Q: The target is a SiaC family regulatory phosphoprotein domain-containing protein from Bacteroidota.

Target sequence: MSPYVVQGTGETPGVVLDKEVGRFEFTGKSLPEDAKEFYGPILAWFDEYSTATNPQTILKMKMDYFNTASSKMLLEVFERIKTLHEAGSKVVIEWHYHEDDEDMYDAGQDYSDMIGVPFEFVSHQQAMA

Starting binder sequence: QSIQEQLQEAKDAVKAAGGPFSDDFYDVVDAIIAGNPTPDERTLGYMLLRAMLRWLRRFRAQQ

A: Every structure and binding change discussed here is a computational prediction, not an experimental observation.

Q: Binder R58, on helix 3, rests against target E102 and forms salt bridges with E102 and D106. Would R58K be preferred over the starting template?

A: No, the template is predicted to bind better, so R58 stays. The lysine design has no reliably modelled pose. The charge is kept, but arginine's longer reach and broad tip may be better at spanning two carboxylates.

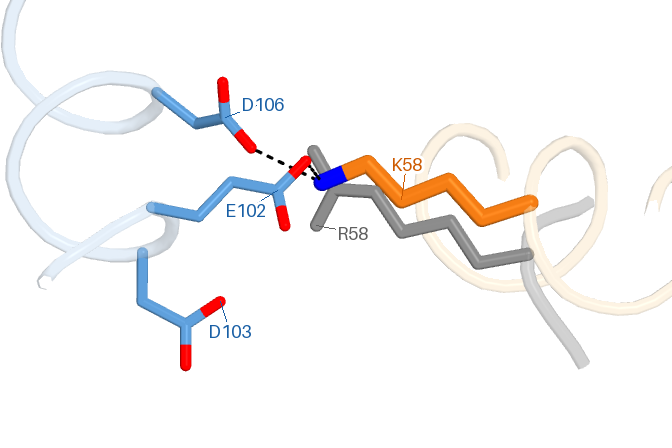
R58K is shown with the old side chain in gray, the new one in orange, and target E102, D103 and D106 in blue. In every panel, a dashed line is a polar contact in that particular model; the text follows the consensus of the predictions, so the two can differ.

Q: Binder V28, on helix 2, touches target T68. Should I prioritize V28F?

A: No, predicted binding falls sharply, and the template keeps valine. Where this design would sit is uncertain, so there are no contacts to explain the drop.

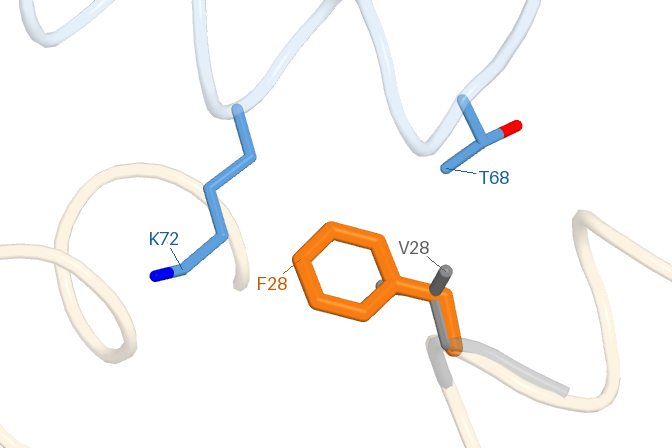
V28F is laid onto the template's pose, beside target T68 and K72.

Q: Binder M47, on helix 3, lies against target D110, Y111 and M114. Does M47H strengthen the binder's hold?

A: No, modelled binding gets much weaker, and M47 stays. No dependable pose emerges, but a rigid, polar ring is plausibly a poor substitute for a flexible, nonpolar chain beside target Y111 and M114.

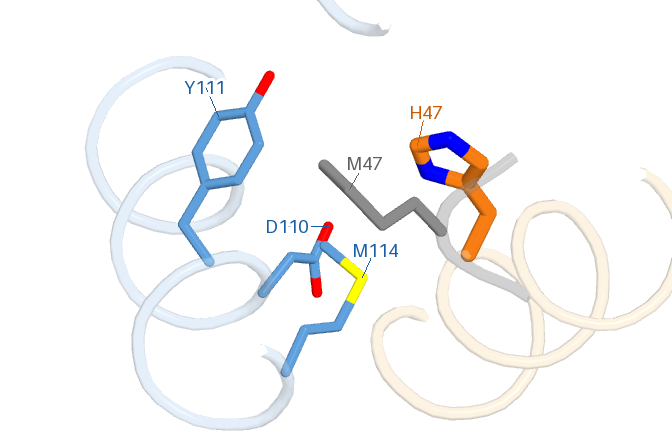
M47H appears with target D110, Y111 and M114.

Q: Binder L44, on helix 3, contacts target S71 and K72. Would L44F be preferred over the template?

A: Yes, it is predicted to bind far better and becomes the template. F44 keeps both contacts and adds target T68 and L75, probably because the ring covers more of that helical surface. Elsewhere, binder R50 gains packing against target D113, while binder T43 leaves target L75 and M114, and binder L48 eases off target T68.

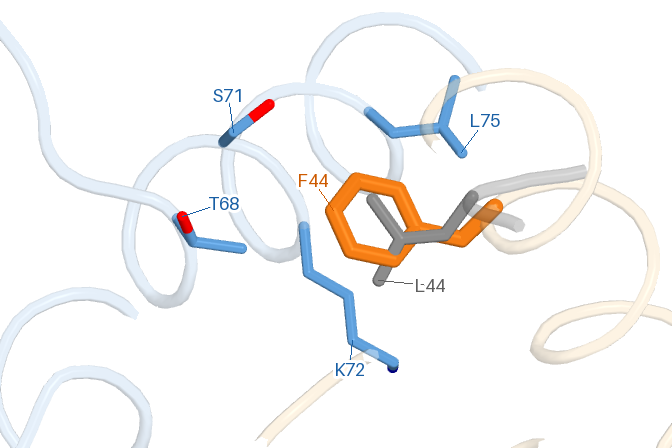
L44F is shown with target T68, S71, K72 and L75.

Q: With binder F44 now spanning target T68, S71, K72 and L75, should I prioritize F44W?

A: No, computed binding drops steeply, so F44 stays. Tryptophan hydrogen-bonds to target S71 and still touches T68 and K72, but loses L75. Binder D24 and V28 also lose their hold on target T68, suggesting that the larger ring disturbs the fit of helix 2.

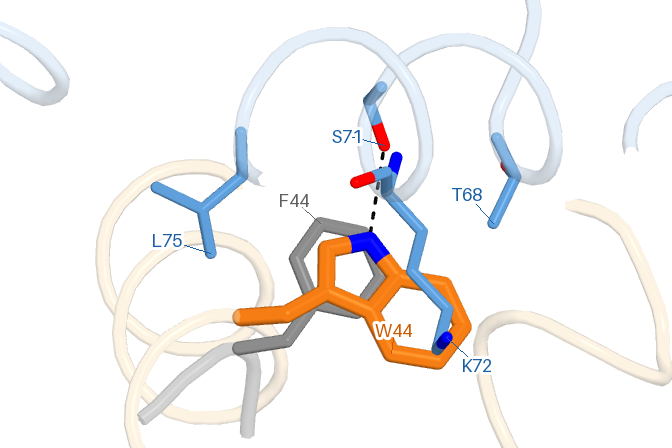
F44W is shown with target T68, S71, K72 and L75.

Q: Binder D24, on helix 2, hydrogen-bonds to the side chain and backbone of target T68. Does D24E strengthen binding?

A: No, predicted binding is much weaker, and D24 stays. Glutamate leans on target T68 and A69 without those hydrogen bonds, and binder V28 loses target T68. The extra carbon likely pushes the carboxylate out of position, a cost that a new salt bridge from binder D40 to target K72 apparently cannot offset.

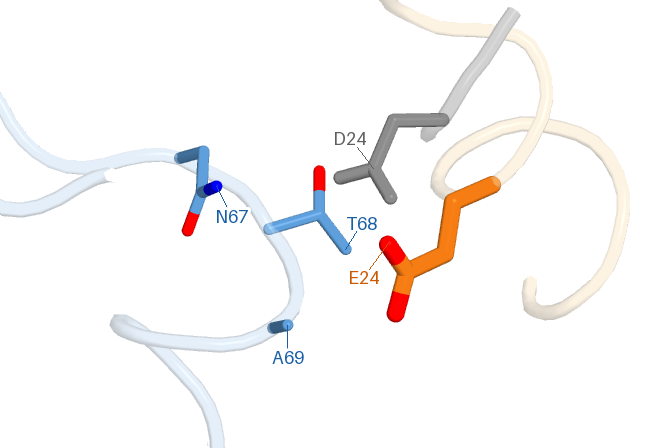
D24E appears beside target N67, T68 and A69.

Q: Binder Y46, on helix 3, only grazes target M114. Would Y46W be preferred?

A: No, the template is expected to bind far better and is kept. The design cannot be placed with confidence, and tyrosine's faint contact does not explain so large a loss.

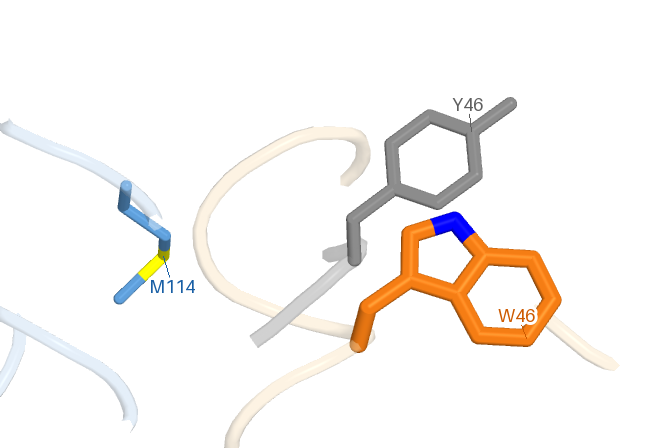
Y46W is shown near target M114.

Q: Binder R54, on helix 3, presses against target D106 and forms salt bridges with D106 and D110. Should I prioritize R54K?

A: No, predicted binding falls a long way, so R54 stays. Lysine keeps both bridges but loses the packing on target D106, and binder R58 loses its bridge to target E102. This acidic patch seems to reward arginine's flat, broad shape as well as its charge.

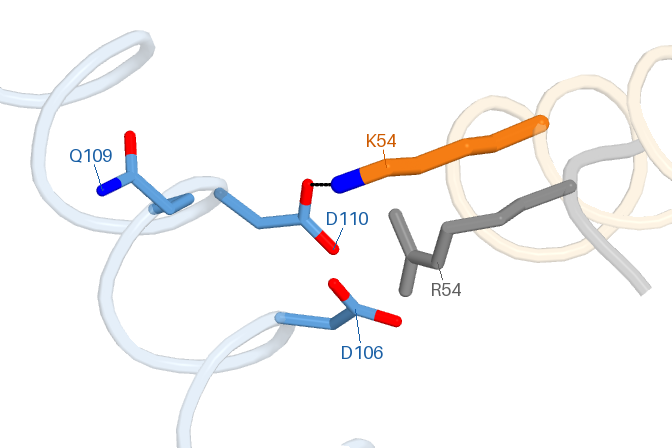
R54K appears with target D106, Q109 and D110.

Q: In the current template, binder M47 touches target D110 and Y111. Does M47I tighten the binder's hold?

A: No, the modelled hold is much weaker, and methionine remains. There is no trustworthy pose to inspect. Isoleucine is also nonpolar, so its shorter, branched shape may be the difficulty.

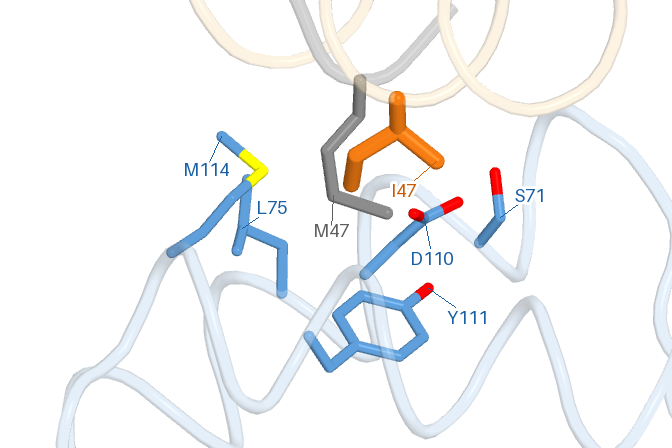
M47I is shown among target S71, L75, D110, Y111 and M114.

Q: Binder D24 still hydrogen-bonds to target T68. Would D24S be preferred over the template?

A: No, the template is predicted to bind far better and stays. The serine design's placement is unresolved. Taken with D24E, this suggests that the position depends on both aspartate's carboxylate and its particular length.

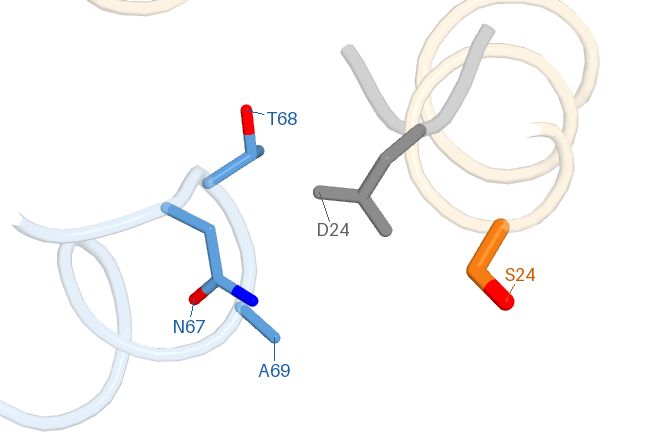
D24S appears beside target N67, T68 and A69.

Q: Binder V28 still touches target T68. Should I prioritize V28F on the template that carries F44?

A: Yes, predicted binding rises, and this design becomes the template. F28 lies across target T68, A69 and K72. The same change fares much worse in the starting binder, and L44F is the only difference between the two backgrounds. Perhaps F44, which also touches target T68 and K72, settles the binder into a position where the second ring fits.

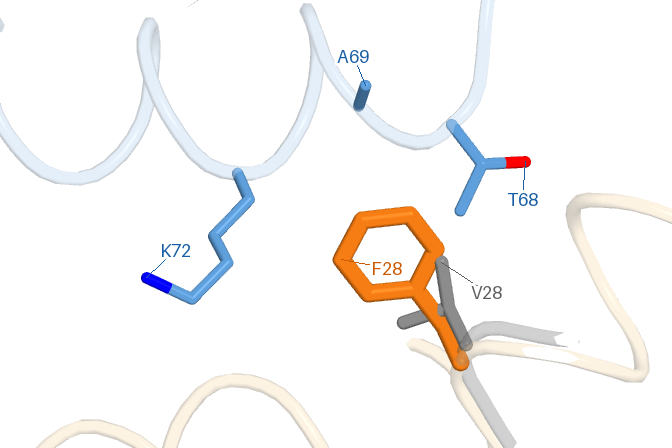
V28F is shown with target T68, A69 and K72.

Q: Binder D40, on helix 3, sits close to target E79, another negative charge. Does D40T strengthen binding?

A: Yes, computed binding strengthens, and T40 joins the template. Threonine touches target E79 and hydrogen-bonds to it, likely turning a repulsion into an attraction. Further along the helix, binder T43 regains target L75 and M114, and binder Y46 now rests against target M114.

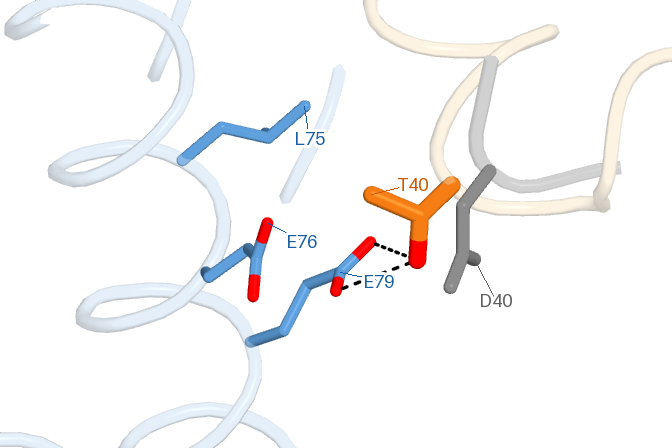
D40T appears with target L75, E76 and E79.

Q: Binder P37 lies in a loop and makes no lasting contact with the target. Would P37N be preferred?

A: No, the two are predicted to bind about equally, so P37 stays. Asparagine does not engage the target either, which probably explains the tie. The template's hydrogen bond from binder D24 to the backbone of target A69 disappears without evident cost.

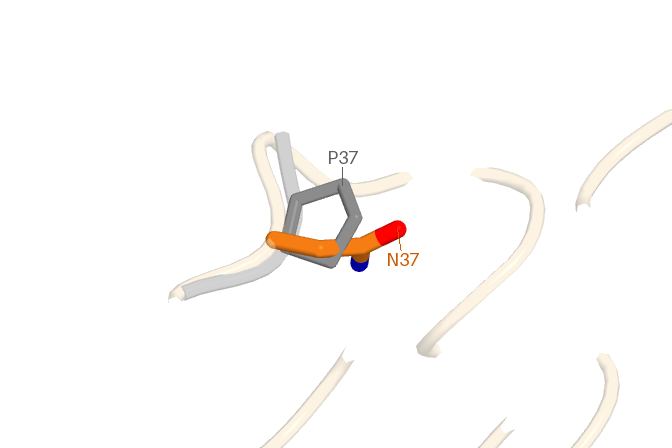
P37N is shown with no target residue near enough to draw.

Q: Binder M47 now nestles against target L75, Y111 and M114. Should I prioritize M47R?

A: No, predicted binding falls, and M47 stays. Arginine hydrogen-bonds to target S71 and Y111, touches A107, Y111 and M114, and forms a salt bridge with D110. However, it gives up target L75, and binder Y46 loses target M114. Burying a charge in this partly nonpolar site may cost more than the new bonds return.

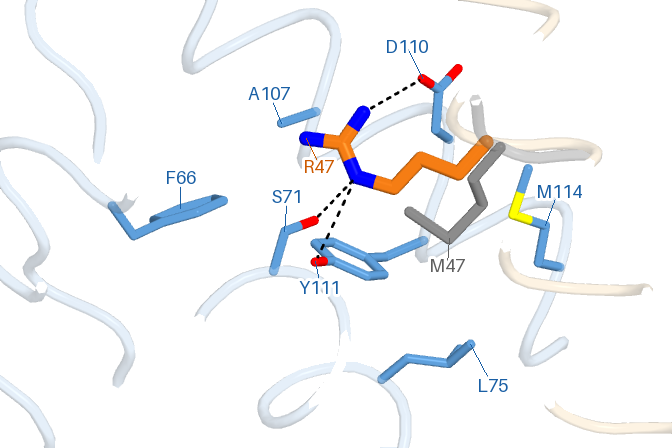
M47R is shown among target F66, S71, L75, A107, D110, Y111 and M114.

Q: Binder L48, on helix 3, just brushes target T68. Does L48F strengthen the binder's hold?

A: No, modelled binding weakens greatly, and L48 stays. The ring might crowd the interface or the binder's own helices, but without a reliable pose the cause remains open.

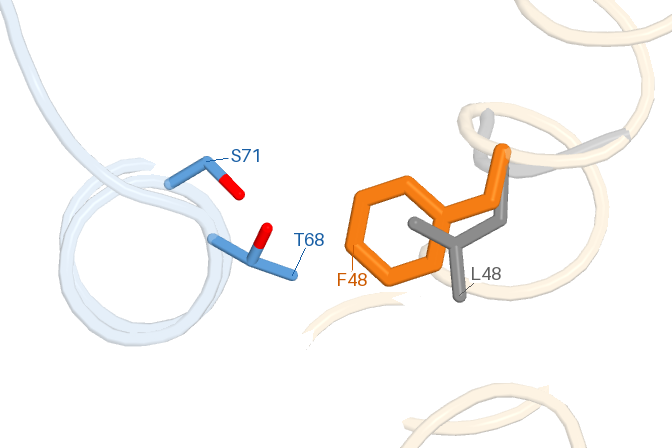
L48F is laid onto the template's pose, beside target T68 and S71.

Q: Binder F28 covers target T68, A69 and K72. Would F28Y be preferred over the template?

A: No, predicted binding is about the same, so F28 stays. Tyrosine covers the same residues, although binder D24 loses its hydrogen bond to the backbone of target A69. The ring appears to do the work, with no net benefit from the hydroxyl.

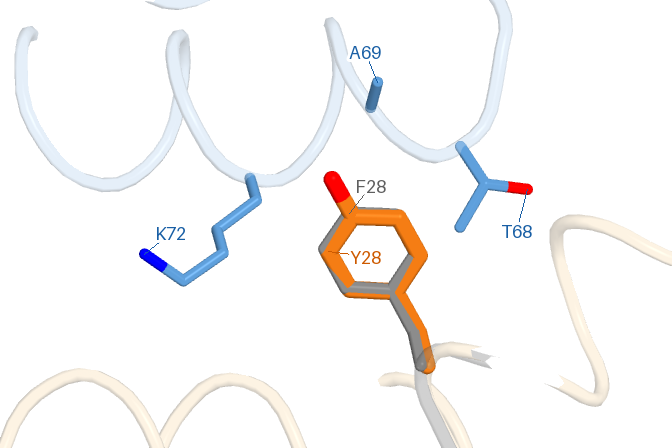
F28Y appears with target T68, A69 and K72.

Q: Which design comes out best overall?

A: The template carrying V28F, D40T and L44F. It is predicted to bind far better than the start, and its interface is modelled with confidence.

Its sequence is: QSIQEQLQEAKDAVKAAGGPFSDDFYDFVDAIIAGNPTPTERTFGYMLLRAMLRWLRRFRAQQ

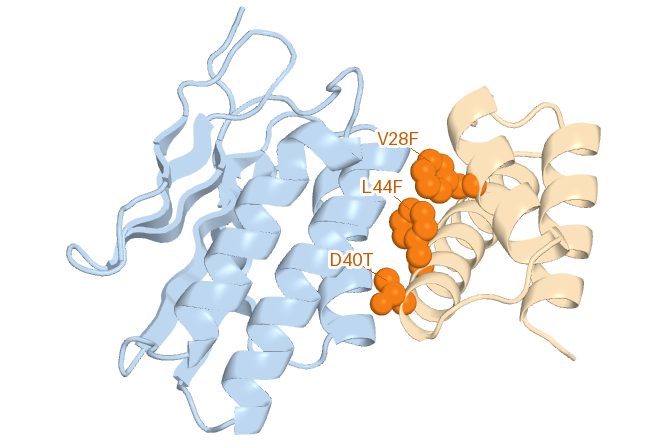
The whole final complex shows the target in pale blue and the binder in pale orange, with the changed side chains F28, T40 and F44 as orange spheres.

Q: What does this target want from a binder?

A: The predictions favor aromatic rings over target T68, A69, S71, K72 and L75. That means phenylalanine at binder position 44 and, once that is present, phenylalanine or tyrosine at 28. Beside them, aspartate is favored over glutamate or serine at binder position 24, although its hydrogen bonds vary between designs.

Against target L75, Y111 and M114, they favor flexible, nonpolar methionine at binder position 47, with binder T43 and Y46 packing alongside. Opposite target E79, they favor neutral, hydrogen-bonding threonine at binder position 40. The acidic stretch of target E102, D106, D110 and D113 pairs with binder R50, R54 and R58, though R50's own contribution is untested.

In the binder, the predictions argue against lysine at 54 or 58, a negative charge at 40, and histidine, isoleucine or arginine at 47. They also disfavor the added bulk of tryptophan at 44 or 46 and of phenylalanine at 48.